The target is a DUF6504 domain-containing protein from Chloroflexota.

Target sequence: MIEEMVEVACYAGGRYPERPQRVTWRGEEHEVESVESEWQEPRRRCFLVRLKGERFLQLYYYERPDRWTAVEVGGE

Starting binder: MEEVKLELFRLLRRLAKEAYREAKKGNSEAVAELARAMAYVAFEYALLSGYNPEEEPKAKIRYNEEKEVLEVEIEVGGFKQKHRISAKDVN

The two are predicted to dock like this:
Amino acid sequence: MIEEMVEVACYAGGRYPERPQRVTWRGEEHEVESVESEWQEPRRRCFLVRLKGERFLQLYYYERPDRWTAVEVGGE
Amino acid sequence: MEEVKLELFRLLRRLAKEAYREAKKGNSEAVAELARAMAYVAFEYALLSGYNPEEEPKAKIRYNEEKEVLEVEIEVGGFKQKHRISAKDVN
């Protein structure tokens, strides 16, 4: 429920956003180990990602303004 | 409303983890039943997200034995979800 602003680096070249690779969250850079889920909502593109270190973020991408947010979630 | 959506998503992921376990056992009937359950959870999620689907939801589940990954695709009208379950997710 508490969304935080984050920076997300994705692969270039496909449809944007395509695949999150790294997330800058709370001032630290985290490598995305895998994309666990992805889906589209009317006003945002959504991903569940596993970070190295056994942490999970739900990432939301909004177009207007162009930004990413995240909510930390449990792995279960 | 966001809390309900998070809970529906958690439920969907739990069903997918169960489908992973049944797929490893070769229990294709259980996998099909779980796929149907996942499709209807995704249907509720789509409604809360502002979609107005009129078609029955569809789910496709594929277990990749070489990678040991369950791949799930769900479609509800124009709403689509992709989920990936690996051994790490069930341990």
């Amino acid at each position: 429920m508490i969304e935080e602003m984050v920076e997300v680096a994705c692969y270039a070249g496909g449809r944007y956003p395509e695949r999150p690779q790294r997330v800058t969250w709370r001032g630290e850079e985290h490598e995305v180990e895998s994309v666990e889920s992805e889906w589209q909502e009317p006003r945002r593109r959504c991903f569940l990602v596993r970070l190295k270190g056994e942490r999970f973020l739900q990432l939301y991408y909004y177009e207007r303004p162009d930004r990413w947010t995240a909510v930390e979630v449990g792995g279960e | 409303m966001e809390e309900v959506k998070l809970e529906l998503f958690r439920l969907l992921r739990r069903l997918a983890k169960e489908a992973y376990r049944e797929a490893k056992k070769g229990n294709s009937e259980a996998v099909a039943e779980l796929a149907r359950a996942m499709a209807y959870v995704a249907f509720e999620y789509a409604l809360l997200s502002g979609y107005n689907p009129e078609e029955e939801p569809k789910a496709k589940i594929r277990y990749n034995e070489e990678k040991e990954v369950l791949e799930v695709e769900i479609e509800v009208g124009g709403f689509k979800q992709k989920h990936r379950i690996s051994a790490k997710d069930v341990n």

All structures and binding outcomes here are computed predictions, untested by experiment.

## Variant 1

Problem: The starting binder is the first template. Its His83, on strand 3, hydrogen-bonds to target Ser37, and its loop residue Lys88 pairs with target Glu33. What does H83L/K88R do?

Solution: Predicted binding is about the same, so the template stays. Leu83 loses the hydrogen bond, and binder Arg13 loses its bonds to target Glu36 and Ser37. Arg88 adds a salt bridge to target Glu54, and binder Lys82 gains a backbone bond to Ser37, so gains may offset losses.

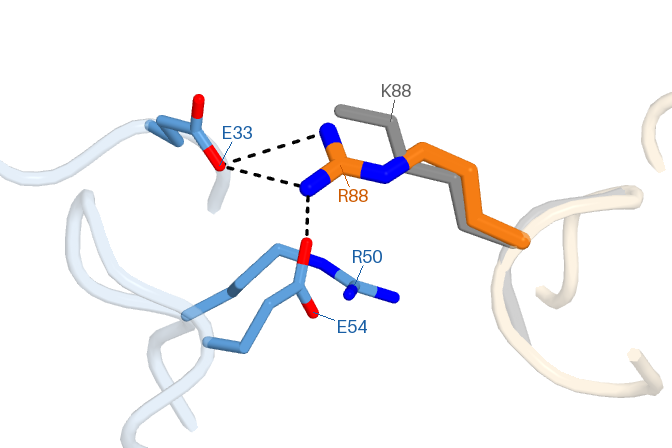
K88R beside target Glu33, Arg50 and Glu54, with the old side chain gray, the new one orange and target residues blue. Throughout, dashed lines are the polar contacts of just the one model drawn; the text counts only contacts that most of the models share.

## Variant 2

Problem: Binder Gln81, on strand 3, rests against target Trp39. How does Q81M fare?

Solution: It is predicted to boost binding and joins the template. Met81 meets the same tryptophan, and its nonpolar side chain probably suits the ring better than a polar amide does.

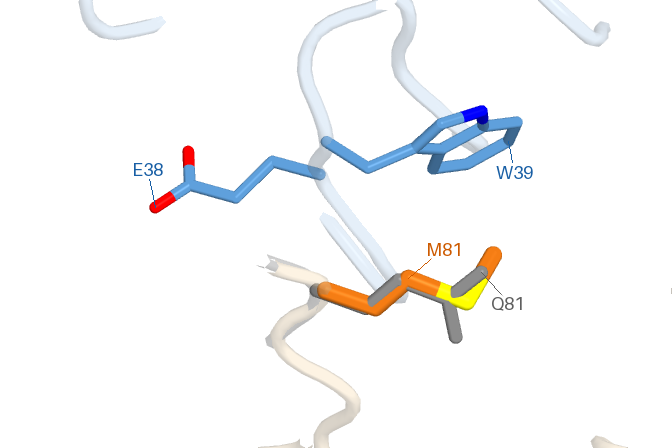
Q81M beside target Glu38 and Trp39.

## Variant 3

Problem: Binder Glu22, on helix 1, has no lasting contact with the target. Does E22Q matter?

Solution: The edit is predicted to be neutral and is dropped. Gln22 also stays clear of the target, so the lost charge probably lies too far away to count.

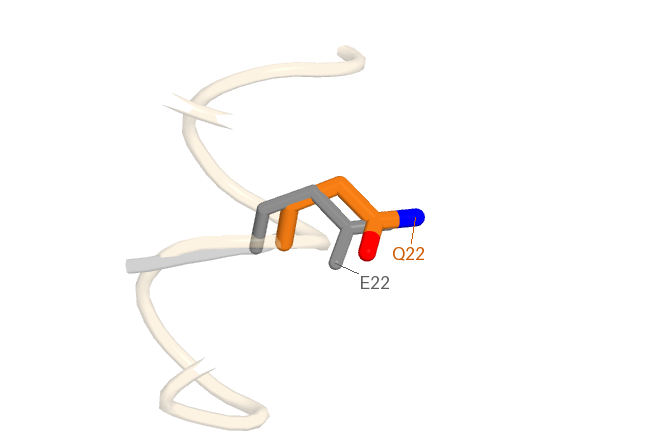
E22Q, with no target residue near enough to draw.

## Variant 4

Problem: Binder Tyr20, on helix 1, lies off the interface, while Lys88 contacts target Glu33 and Arg50. What comes of Y20F/K88R?

Solution: The variant is level with the template by the score and is not kept. Phe20 makes no lasting contact. Arg88 reaches target Glu54 but brings its charge near target Arg50, which may cancel the gain.

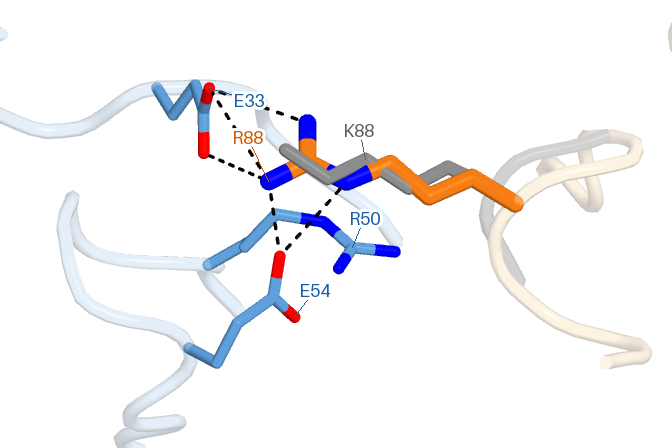
K88R among target Glu33, Arg50 and Glu54.

## Variant 5

Problem: Binder His83 both lies against target Ser37 and hydrogen-bonds to it. What happens with H83K?

Solution: Predicted binding is far weaker, so histidine stays. Lys83 keeps the hydrogen bond but loses the packing, and binder Arg13 loses its bonds to target Glu36 and Ser37. Variant 1 tolerates those Arg13 losses with leucine at 83, so the likelier culprit is a positive charge at this spot.

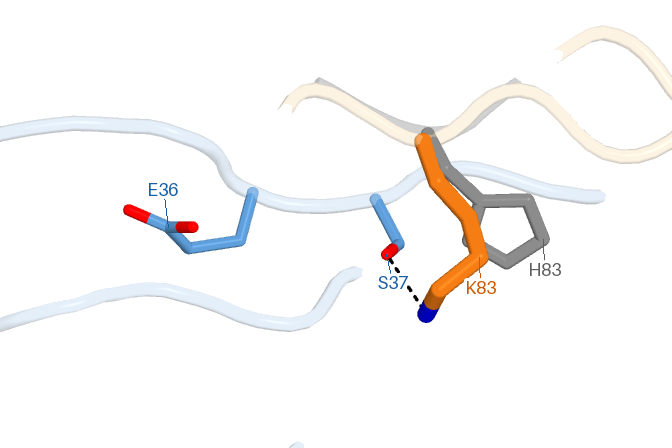
H83K next to target Glu36 and Ser37.

## Variant 6

Problem: On strand 3, binder His83 bonds to target Ser37, and Arg84 pairs backbone to backbone with target Glu36. What does H83L/R84Y do?

Solution: Predicted binding hardly moves, and the template stands. Leu83 only grazes the target, while Tyr84 keeps the backbone bond, leans on Glu36 and hydrogen-bonds to target Glu38. These additions may make up for the missing histidine.

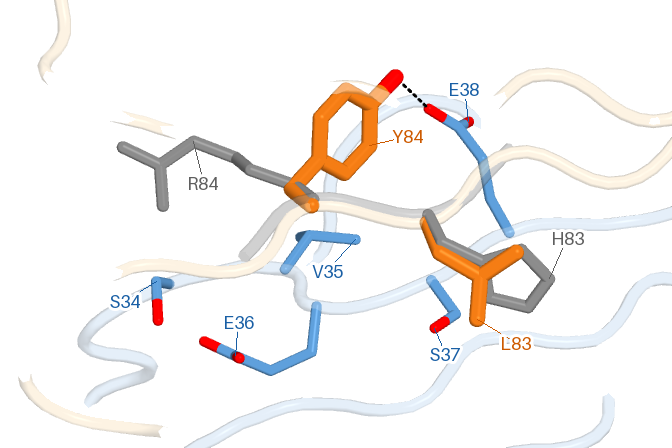
H83L/R84Y along the target stretch from Ser34 to Glu38.

## Variant 7

Problem: Binder Leu6, on helix 1, touches target Met1, and binder Met81 touches target Trp39. How does L6Q/M81Q compare?

Solution: By the model it is about as likely to bind, so the template keeps Leu6 and Met81. Gln6 hydrogen-bonds to target Gln58 and Tyr60, and Gln81 still meets Trp39. Since M81Q undoes an earlier gain, the new bonds may be compensating.

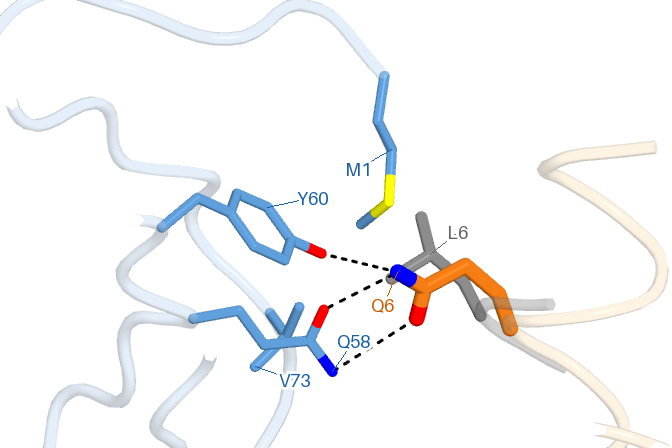
L6Q near target Met1, Gln58, Tyr60 and Val73.

## Variant 8

Problem: Binder Lys88 forms a salt bridge with target Glu33 and lies against target Arg50. What does K88R do alone?

Solution: It is predicted to be neutral and is not adopted. Arg88 bridges to both target Glu33 and Glu54, but repulsion from Arg50 plausibly balances the extra attraction.

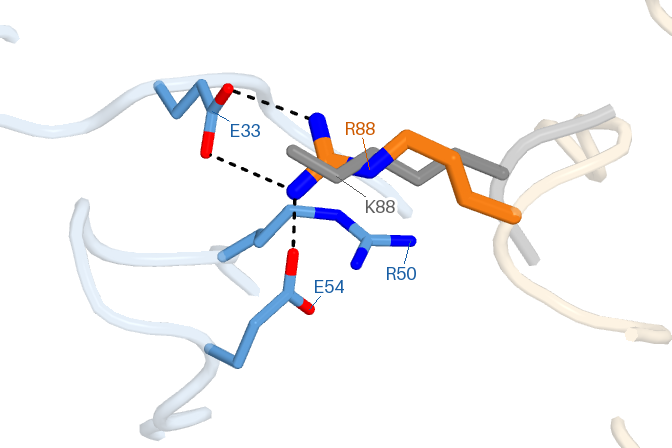
K88R facing target Glu33, Arg50 and Glu54.

## Variant 9

Problem: Binder Arg13, on helix 1, bonds to target Glu36 and Ser37 and touches Leu48. Binder Tyr51, in a loop, bonds to the backbone of target Gln40 and rests on Pro42. What follows from R13L/Y51R?

Solution: The variant is far less likely to bind, by the model, and is discarded. It cannot be placed reliably on the target, so its contacts are unknown. Leucine cannot make arginine's polar bonds, and arginine lacks tyrosine's ring, so either edit could be responsible.

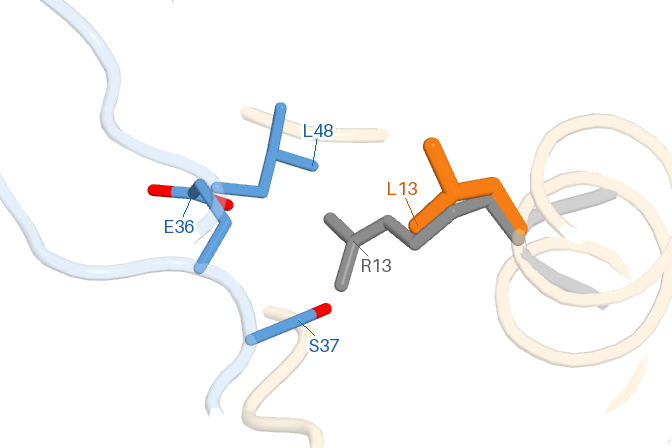
R13L, overlaid on the template's pose, near target Glu36, Ser37 and Leu48.

## Variant 10

Problem: Binder Phe9, on helix 1, lies against target Ser37, Trp39, Leu48 and Gln58, and binder Lys88 pairs with target Glu33. What does F9M/K88R do?

Solution: Predicted binding is stronger, and both edits enter the template. Met9 packs only against Trp39, and Arg88 again adds target Glu54. K88R alone is neutral, which points to F9M or the combination. Flexible methionine may fit more easily than a rigid ring, though the contacts do not explain the gain.

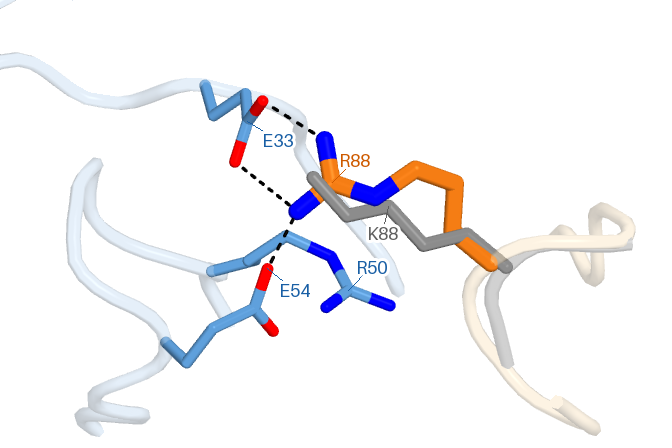
K88R with target Glu33, Arg50 and Glu54.

## Variant 11

Problem: On helix 1, binder Lys5 forms a salt bridge with target Glu41, and Leu6 touches target Met1. How does K5P/L6I fare?

Solution: The pair is predicted to diminish binding and is left out. Pro5 has no lasting target contact, while Ile6 keeps Met1 and adds target Val73. Proline removes the salt bridge and may disturb the helix, but the two edits are not tested separately.

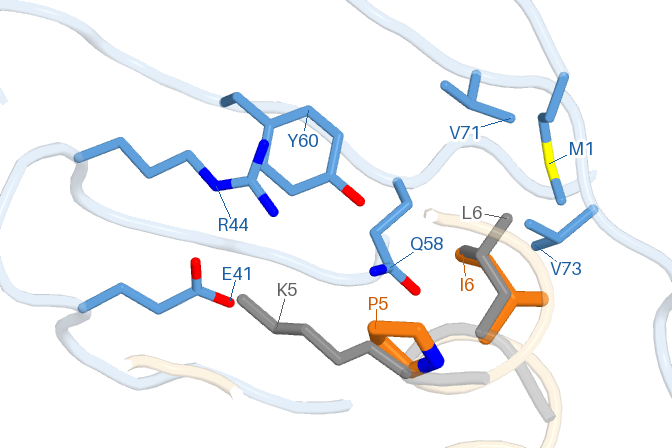
K5P/L6I near target Met1, Glu41, Arg44 and Val73.

## Variant 12

Problem: Binder Arg10, on helix 1, grazes target Glu76. Binder Lys82, on strand 3, lies against target Glu38 and pairs with its backbone. What comes of R10N/K82N?

Solution: The variant is inferior by the score, so the template holds. Asn10 loses touch with the target, Asn82 keeps only the backbone bond, and binder Arg13 loses its salt bridge to target Glu36. Removing positive charges probably suits this acidic surface poorly.

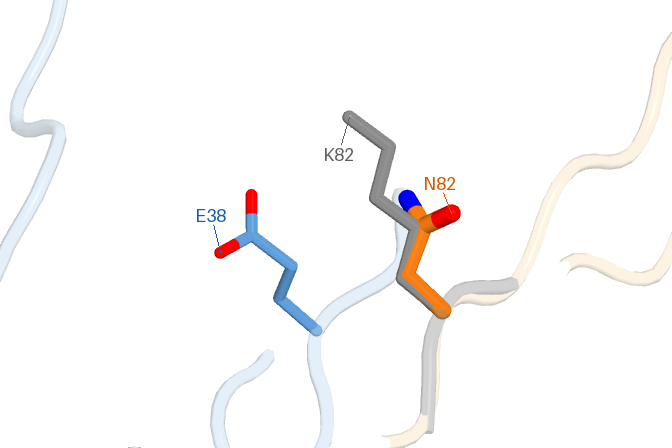
K82N beside target Glu38.

## Variant 13

Problem: Binder Phe79, on strand 3, sits against target Trp39. What does F79L change?

Solution: Predicted binding is essentially unchanged, and Phe79 stays. Leu79 still meets Trp39, and binder Tyr51 gains contact with target Glu41. A nonpolar side chain seems sufficient here, aromatic or not.

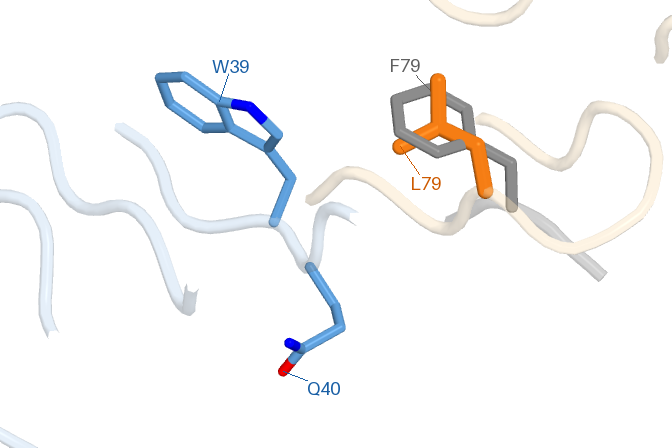
F79L beside target Trp39 and Gln40.

## Variant 14

Problem: On helix 1, binder Glu2 pairs with target Arg44 but lies near target Glu3, while binder Lys5 pairs with target Glu41 but lies near Arg44. What does E2K/K5L do?

Solution: It is predicted to be neutral and is not kept. Lys2 now pairs with target Glu3, and Leu5 only brushes Glu41 and Arg44. Each original salt bridge comes with a nearby repulsion, so giving it up may cost little.

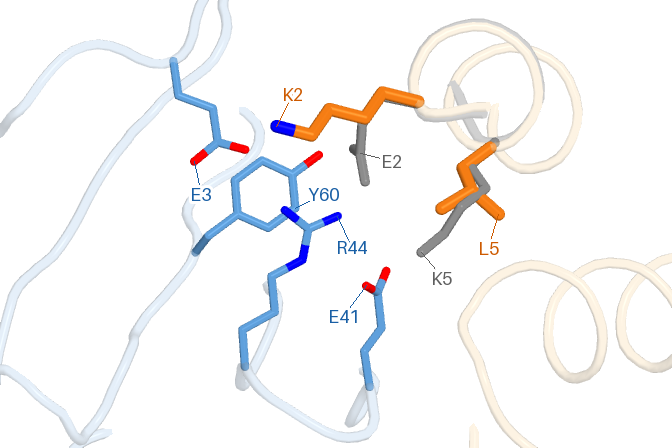
E2K/K5L near target Glu3, Glu41, Arg44 and Tyr60.

## Variant 15

Problem: Binder Tyr45, on helix 2, packs against and hydrogen-bonds to target Trp39 and Glu41. Binder Lys80, on strand 3, skims target Glu38 to Gln40. How does Y45K/K80R compare?

Solution: The pair is predicted to be strongly deleterious and is rejected. Lys45 touches Trp39 but loses the hydrogen bonds, and binder His83 no longer packs against target Ser37. Arg80 remains peripheral, so losing the tyrosine is the likelier cause, though it is not isolated.

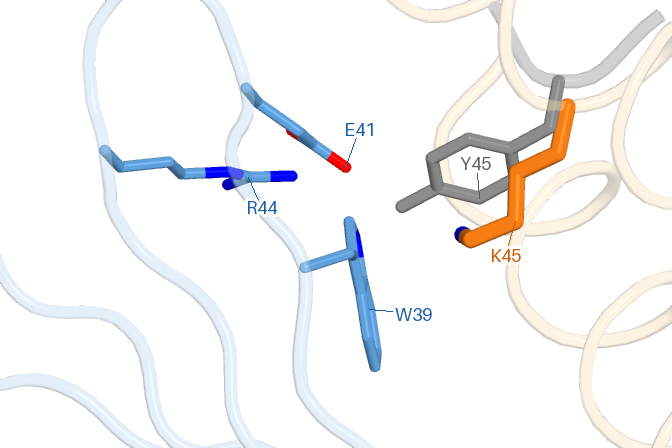
Y45K beside target Trp39, Glu41 and Arg44.

## Variant 16

Problem: Binder Tyr51 contacts target Gln40 and Pro42, and binder Arg88 bridges to target Glu33 and Glu54. What happens with Y51L/R88D?

Solution: The variant roughly ties by the score, leaving the template in place. Leu51 keeps Pro42 but loses the bond to Gln40, and Asp88 merely grazes target Arg50. These polar loop contacts appear dispensable, perhaps because water competes for them.

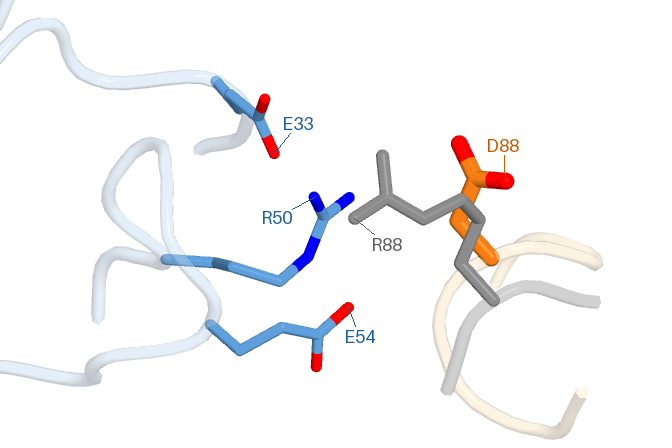
R88D near target Glu33, Arg50 and Glu54.

## Variant 17

Problem: On helix 1, binder Leu6 touches target Met1, and Lys17 hydrogen-bonds to the backbone of target Gly75. What does L6T/K17H do?

Solution: It is predicted to diminish binding sharply, and neither edit is kept. Thr6 still touches Met1, but His17 loses Gly75 and only brushes target Glu36. Binder His83 loses its packing against target Ser37, while binder Asp89 gains target Ser34 and Glu36. The interface seems to shift, possibly through the lost lysine bond or threonine's poorer fit in a helix.

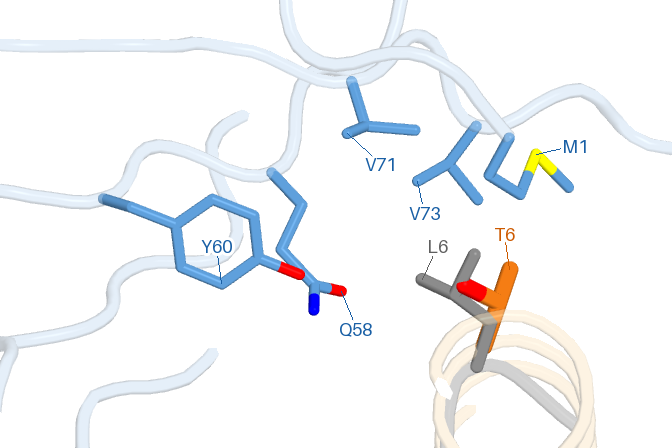
L6T near target Met1, Gln58, Tyr60, Val71 and Val73.

## Variant 18

Problem: Binder Phe79 meets target Trp39, and the binder's loop residue Asp89 pairs with target Arg50, close to target Glu36. How does F79L/D89E fare?

Solution: Predicted binding is similar, so the template is unchanged. Leu79 keeps Trp39, while Glu89 loses the salt bridge and stays near Glu36. That bridge apparently contributes little.

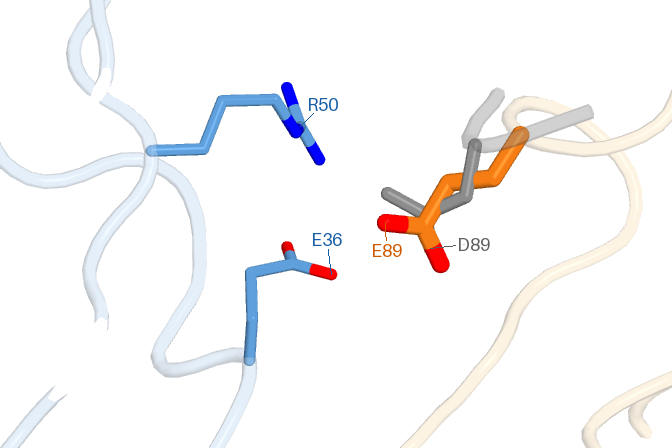
D89E near target Glu36 and Arg50.

## Variant 19

Problem: Binder Glu2 is attracted to target Arg44 and repelled by target Glu3. What follows from E2Q?

Solution: The edit is predicted to be neutral and is left out. Gln2 hydrogen-bonds to both residues, and shedding an attraction together with a repulsion is probably an even trade.

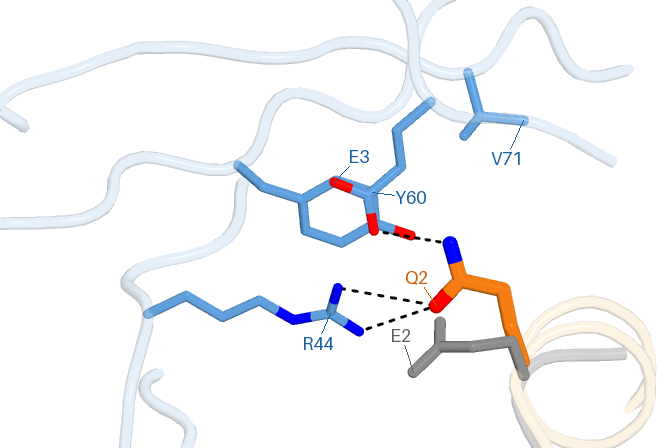
E2Q near target Glu3, Arg44, Tyr60 and Val71.

## What the predictions favor

The best design is variant 10, which carries F9M/Q81M/K88R. Its modelled interface is confident, and its predicted binding is stronger than the starting binder's.

Final binder: MEEVKLELMRLLRRLAKEAYREAKKGNSEAVAELARAMAYVAFEYALLSGYNPEEEPKAKIRYNEEKEVLEVEIEVGGFKMKHRISARDVN

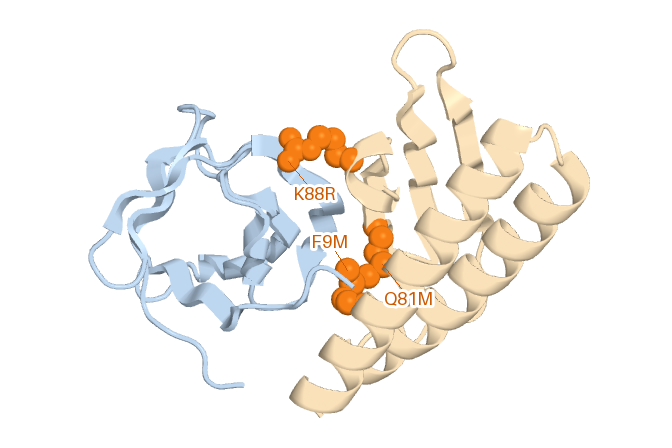
The final complex, with the target pale blue, the binder pale orange and the side chains changed by F9M/Q81M/K88R as orange spheres.

The predictions favor a binder that surrounds target Trp39 with nonpolar side chains: methionine at 81 and probably at 9, and phenylalanine or leucine at 79. Binder Tyr45 adds a ring and hydrogen bonds to target Trp39 and Glu41. The binder backbone at 82 and 84 pairs with the target strand at Glu38 and Glu36, and position 83 between them suits histidine, with leucine tolerated alongside other edits.

The predictions also favor keeping binder Arg10, Arg13, Lys17 and Lys82 facing this acidic target, although that evidence comes from paired edits. Charges at binder positions 2, 5, 88 and 89 appear more negotiable, probably because each sits near both like and opposite target charges. The clearest thing to avoid is lysine at 83, and paired edits also warn against replacing Tyr45 or putting proline in helix 1.